Student: How does a binder cover a site where greasy side chains sit among acids, bases and exposed backbone? That is the problem this shikimate kinase poses.

The target sequence is: MQKSSTIVLIGFMGVGKTTVGEVLARKTGRPFTDTDDAIVEAFGGMPIPEIFRTYGEPAFRKKEREVITSLVEEKEGVLSLGGGAFKQESIRDLCLQKATVVYLDMTFERWKERLGDLVDSRPLLQGKSMEEIESFFYERRSLYQDHHIHTKTDDLSPEEVAEVILRDFR

The starting minibinder, of 73 residues, is: MGLTKEEVKELAEKIISDEKEQEIIVEMLEKMGFDKSALEVFDILLDFAEKKSRKLSKEIINFALAILEKSSQ

A model of the two together, with the target as the first chain:
Amino acid sequence: MQKSSTIVLIGFMGVGKTTVGEVLARKTGRPFTDTDDAIVEAFGGMPIPEIFRTYGEPAFRKKEREVITSLVEEKEGVLSLGGGAFKQESIRDLCLQKATVVYLDMTFERWKERLGDLVDSRPLLQGKSMEEIESFFYERRSLYQDHHIHTKTDDLSPEEVAEVILRDFR
Amino acid sequence: MGLTKEEVKELAEKIISDEKEQEIIVEMLEKMGFDKSALEVFDILLDFAEKKSRKLSKEIINFALAILEKSSQ
């Protein structure tokens, strides 16, 4: 793990990657980049759903690889990766080889609570659908098994999470 | 997801208030293919929702959950 390498945050939506990333960047004097924002900028400011509609998902994924590669090869940044980025093996391999990968972890119960806070619909959290969502959660967690730093975020503020990360990073 | 374009469009019209956003999302899903699994669609929509205003985020997530529920029937 290199002290000067770029810090890359991975984890589920709702875990606080951007908030923790901004705190980390401030505490370390590093620039912060949300990689989805960088991809949007590379498409002239076009929102991601419009990129998908106009150019298709493959074009988005190609640009995602290019942007993340460039950012990882810049030293001493903090990156928050978009939710789908780590499904690309080339991105996982690059980050594990050339950056410090920090997995921001949360339990399924906490993630489900965060999902519930974002929705106001009672019927959507029923039996079969919830079983499929739970299976998806654990299947997706398997993508994050390889990392350098593992930080459980349950019951921690973004500031506390950042401090835990910095103890392991230094 | 096992839903027709018309079924997806009807769900979007009920759940997403902004007509322009309805069109973008439905056309995006059409471009990706309506034969994608409901969980794959759910995953992508969750990522998009995280980056939006609070109101639109809730609407997109509710829409994603409705697709998952209807695809399970």

Tutor: It has to bury the nonpolar surface without stranding charges away from water. Every structure and binding outcome we discuss comes from computation, not experiment.

Student: What does the binder substitution M28R do?

Tutor: Predicted affinity falls sharply. Met28, in helix 2, rests against target Pro49 and Phe52, whereas arginine finds no lasting partner, and binder Met32 also loses Phe52. A long, charged side chain probably suits this nonpolar patch poorly.

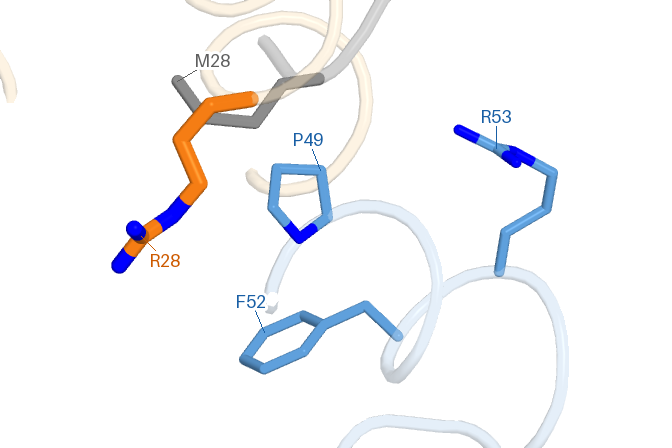
M28R near target Pro49, Phe52 and Arg53, with the old side chain gray, the new one orange and target residues blue. Each close-up shows one of several predicted models, with close polar atoms joined by dashes; a bond that most other predictions lack is treated as absent in the text.

Student: What about I24E, L39W and F48V together?

Tutor: This mutant's predicted affinity falls far below the starting design's. Ile24 touched target Pro49 and Glu50, and its replacement puts an acid beside that glutamate. In helix 3, Val48 keeps target Pro49 but gives up Ile48 and Phe52, while Trp39 adds target Ile133. Repulsion and lost packing are both plausible causes.

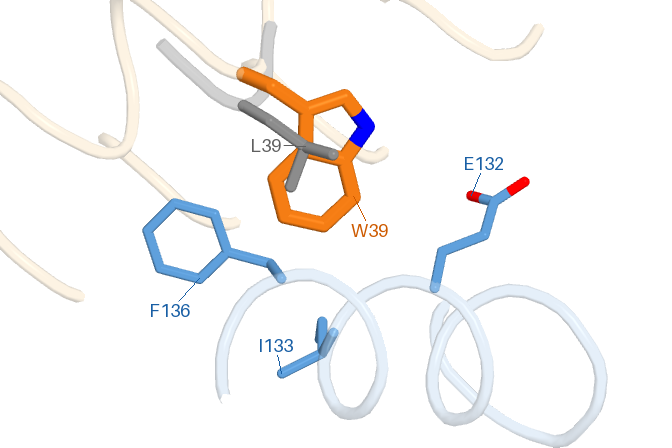
L39W with target Glu132, Ile133 and Phe136.

Student: And K31R, L46I and L65F?

Tutor: Predicted affinity holds about level, so the start remains the running best. Arg31 hydrogen-bonds to the target backbone from Arg53 to Tyr55, and Phe65 reaches more nonpolar residues, but Ile46 loses target Trp111. Gains and losses may cancel.

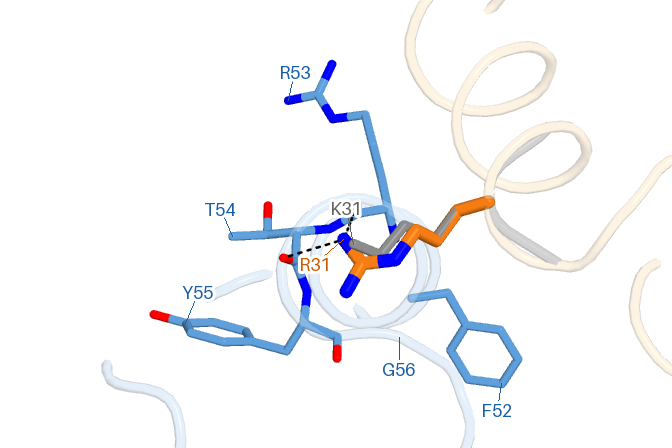
K31R beside the target stretch from Phe52 to Gly56.

Student: How does I24W fare?

Tutor: It brings a large fall in predicted affinity. Tryptophan lies against target Arg53, leaving the Pro49 and Glu50 that isoleucine covered. Since both side chains are hydrophobic, size and shape seem to matter here.

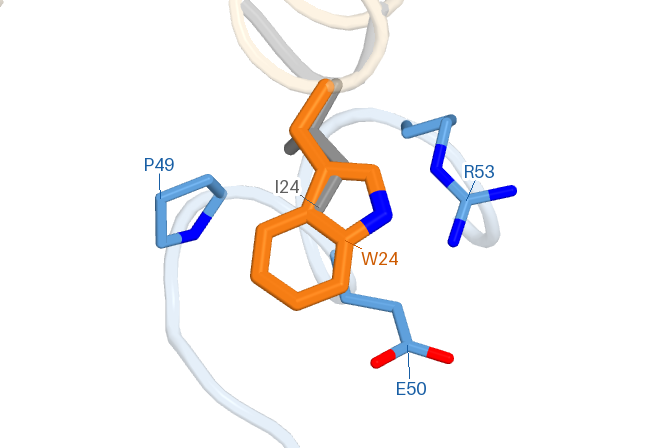
I24W with target Pro49, Glu50 and Arg53.

Student: What happens with F48R?

Tutor: Predicted affinity falls steeply. Phenylalanine spans target Ile48, Pro49 and Phe52, while arginine retains only the proline, and binder Met28 loses Phe52 as well. Burying a charge on this patch is probably costly.

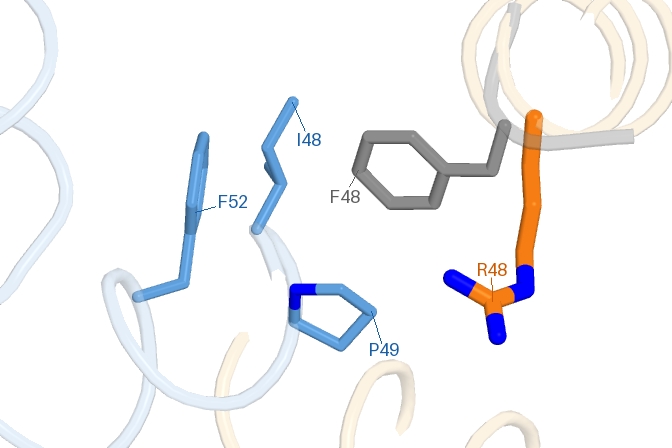
F48R with target Ile48, Pro49 and Phe52.

Student: And N62S, in helix 4?

Tutor: There is little change in predicted affinity. Asparagine leans on target Val119 and the shorter serine only grazes it, which suggests that this contact contributes little.

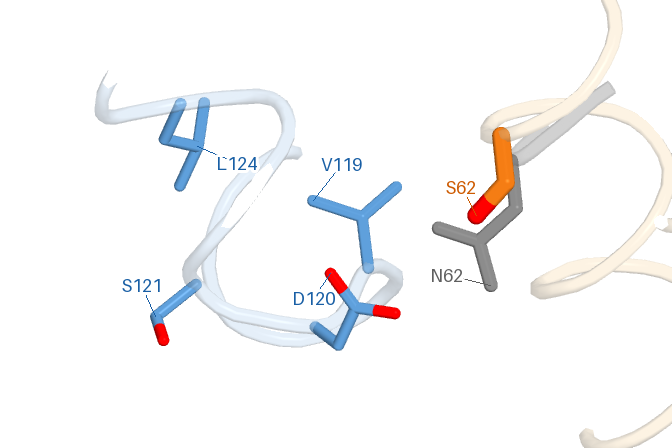
N62S near target Val119, Asp120, Ser121 and Leu124.

Student: What does K52E do?

Tutor: Predicted affinity rises, and this mutant becomes the running best. The contacts don't explain why: the loop lysine merely brushed target Pro47 and Pro49, and glutamate has no persistent partner on the target.

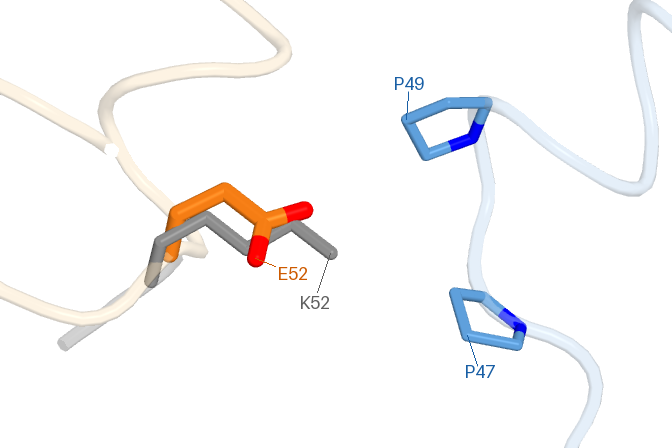
K52E near target Pro47 and Pro49.

Student: With Glu52 carried forward, what about F42L?

Tutor: Predicted affinity falls. Phe42, in helix 3, meets target Ile133 and Phe136, but leucine holds on to neither. The ring's reach appears necessary to span that gap.

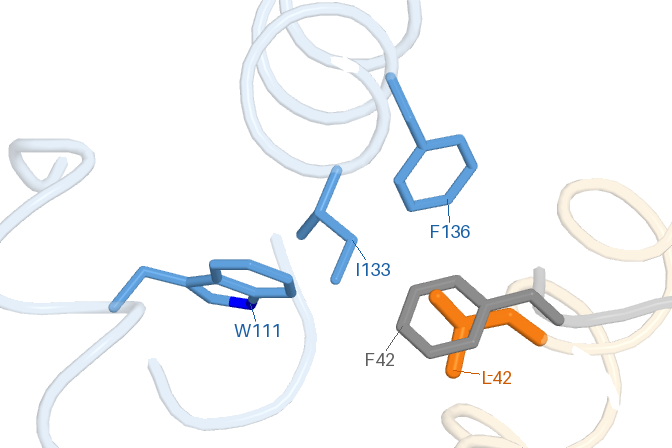
F42L with target Trp111, Ile133 and Phe136.

Student: And I25Y?

Tutor: Predicted affinity rises, so Tyr25 joins Glu52 in the running best. Isoleucine at this helix 2 position had no stable contact with the target, whereas tyrosine reaches its Pro49. Aromatic rings pack well against proline, which may account for the gain.

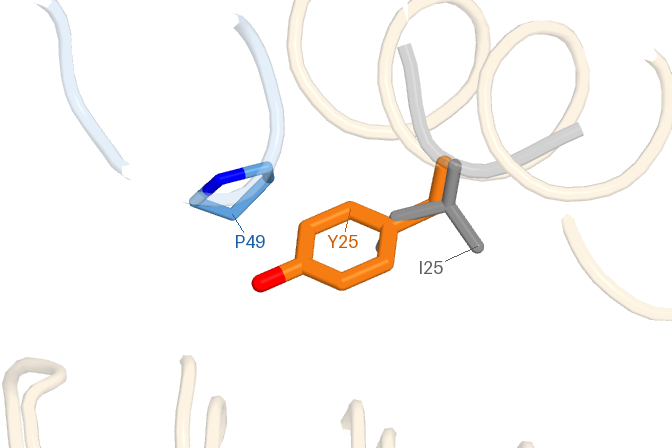
I25Y with target Pro49.

Student: What comes of I44K, E52M and I61L?

Tutor: A large fall in predicted affinity. Met52 and Leu61 both gain nonpolar contacts, but position 44 trades packing against target Phe52 for a salt bridge to target Glu57, close to the like-charged Arg61. Binder Met28 also loses target Pro49 and Arg53. The lysine is a reasonable suspect, though it is never tested alone.

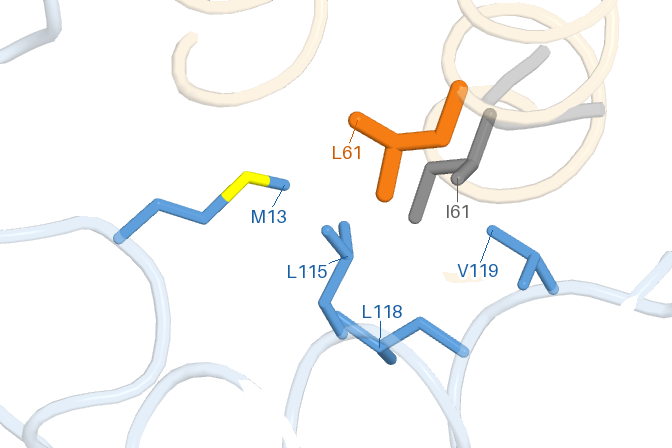
I61L with target Met13, Leu115, Leu118 and Val119.

Student: How about N62K?

Tutor: Predicted affinity stays much the same, and the substitution is not kept. Lysine touches target Val119 as asparagine did, consistent with a tolerant position.

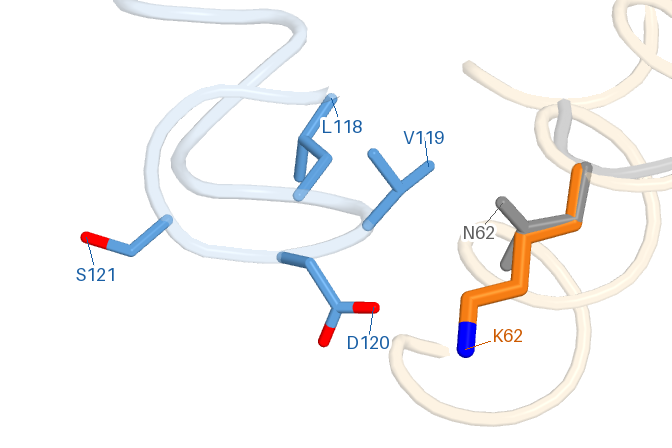
N62K beside the target stretch from Leu118 to Ser121.

Student: And Y25M, M28I and L46W?

Tutor: Predicted affinity falls a long way. All three positions keep their target partners, including Met13, Trp111 and Phe136 for Trp46, so their own contacts offer no explanation. Nearby, binder Met32 loses target Phe52 and binder Lys31 loses packing, hinting that helix 2 sits less snugly.

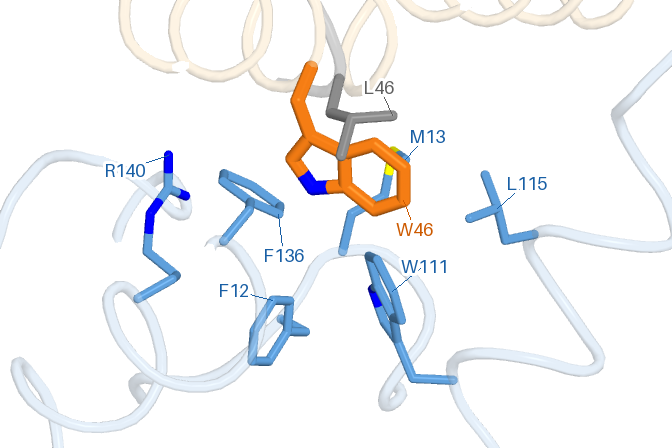
L46W with target residues including Met13, Trp111 and Phe136.

Student: What do L39V, K51I and K58E do?

Tutor: Together they make predicted affinity fall. Replacing the lysines removes salt bridges to target Asp34 and Asp120, while position 39 shifts from target Glu132 to Phe136. Lost charge pairing is a likely contributor, but the effects cannot be separated.

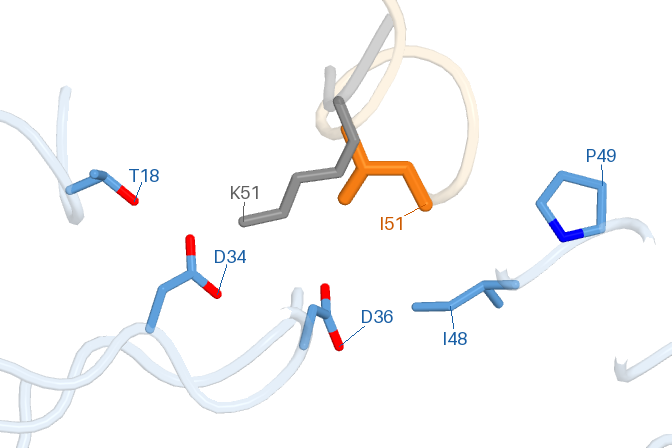
K51I with target residues including Asp34, Asp36 and Ile48.

Student: What about K51Y alone?

Tutor: The fall in predicted affinity is large. Tyrosine touches more of the target and hydrogen-bonds to its Asp37, but forfeits the salt bridge to its Asp34. Binder Glu50 also loses its bond to the target's Gly14 backbone. This acidic cluster seems to favor a positive charge over extra packing.

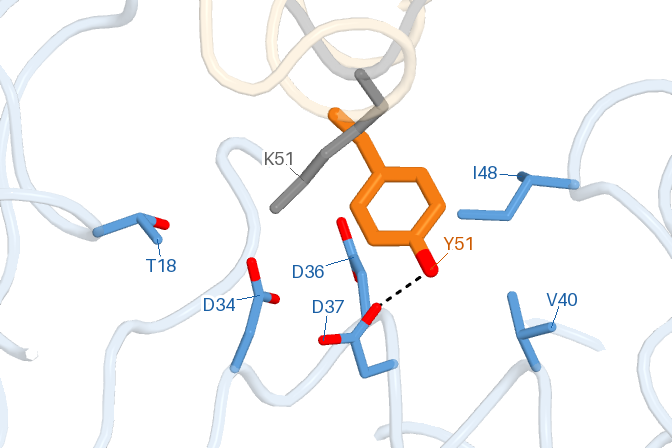
K51Y with target residues including Asp34, Asp36 and Asp37.

Student: And K36R, F48M and N62K?

Tutor: Predicted affinity rises, and all three enter the running best. Each keeps its target partners: Glu57 for the loop residue Arg36, Ile48, Pro49 and Phe52 for Met48, and Val119 for Lys62. Elsewhere, binder Lys51 gains a salt bridge to target Asp37. N62K alone was neutral, so the gain may come from the other two or from the combination.

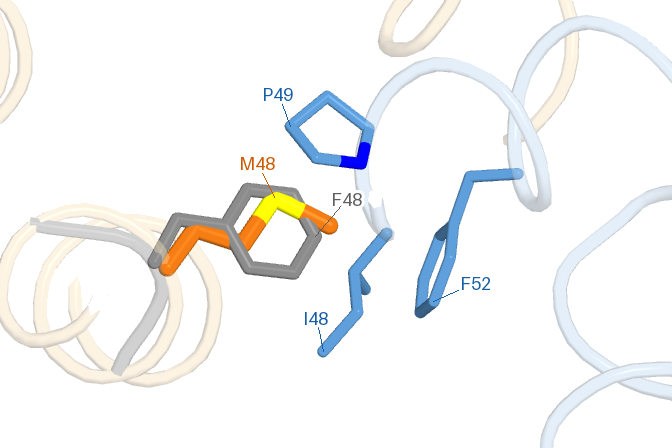
F48M with target Ile48, Pro49 and Phe52.

Student: How does D43E do?

Tutor: It leaves predicted affinity essentially unchanged, and Asp43 stays. Either acid bridges to target Lys87 and Arg140, so the extra length seems easily accommodated.

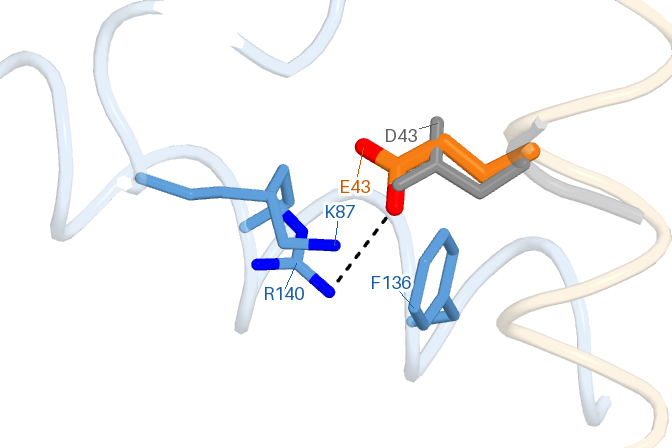
D43E with target Lys87, Phe136 and Arg140.

Student: And D47G?

Tutor: Predicted affinity hardly moves, so the running best stands. Glycine gives up packing against target Gly83 and a hydrogen bond to the Gly84 backbone. Perhaps those contacts only just repay the cost of stripping water from aspartate.

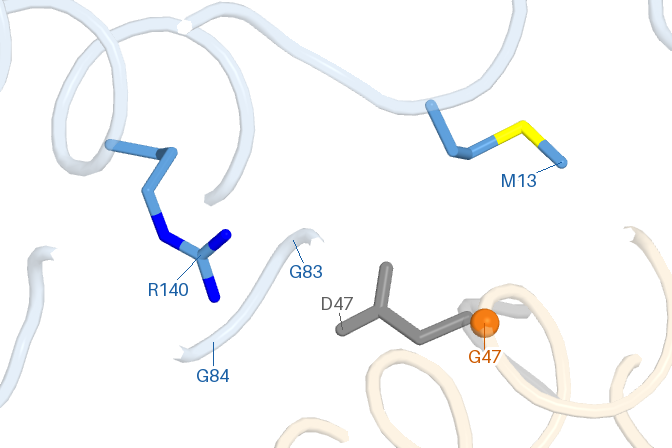
D47G near target Met13, Gly83, Gly84 and Arg140.

Student: What about M28A, M48F and S53D?

Tutor: This mutant is about level in predicted affinity and is not carried forward. Ala28 keeps only target Arg53, Phe48 covers the same patch as methionine, and Asp53, like the serine before it, has no lasting target contact. Alanine's acceptability here suggests that M28R suffered more from arginine's charge or bulk than from losing methionine.

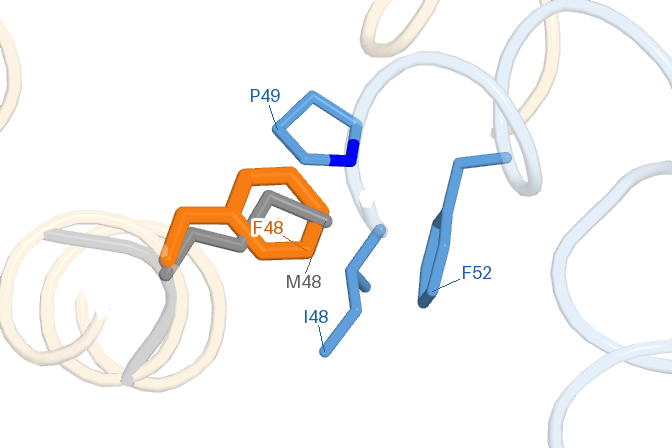
M48F with target Ile48, Pro49 and Phe52.

Student: Which design comes out best overall?

Tutor: The one carrying I25Y, K36R, F48M, K52E and N62K. Its predicted affinity is far above the start's, and its interface is modelled with confidence.

Its sequence is: MGLTKEEVKELAEKIISDEKEQEIYVEMLEKMGFDRSALEVFDILLDMAEKESRKLSKEIIKFALAILEKSSQ

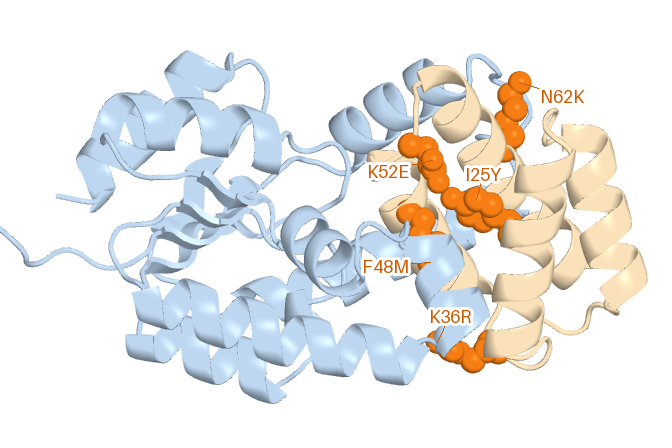
The final complex, with the target pale blue, the binder pale orange and side chains that differ from the start as orange spheres.

Student: So what does this target want from a binder?

Tutor: The predictions favor uncharged, well-fitted cover over target Ile48, Pro49 and Phe52: a compact isoleucine at binder position 24, tyrosine at 25, and methionine or phenylalanine at 48. They also favor phenylalanine at 42, reaching target Ile133, and lysine at 51, facing the target's aspartates. The best design pairs Arg36 with target Glu57, and either acid serves at 43 opposite target Lys87 and Arg140. Binder positions 47 and 62 look forgiving.

They argue against arginine at 28 or 48, tryptophan at 24, a smaller side chain at 42, and giving up the charge at 51, even for more contacts.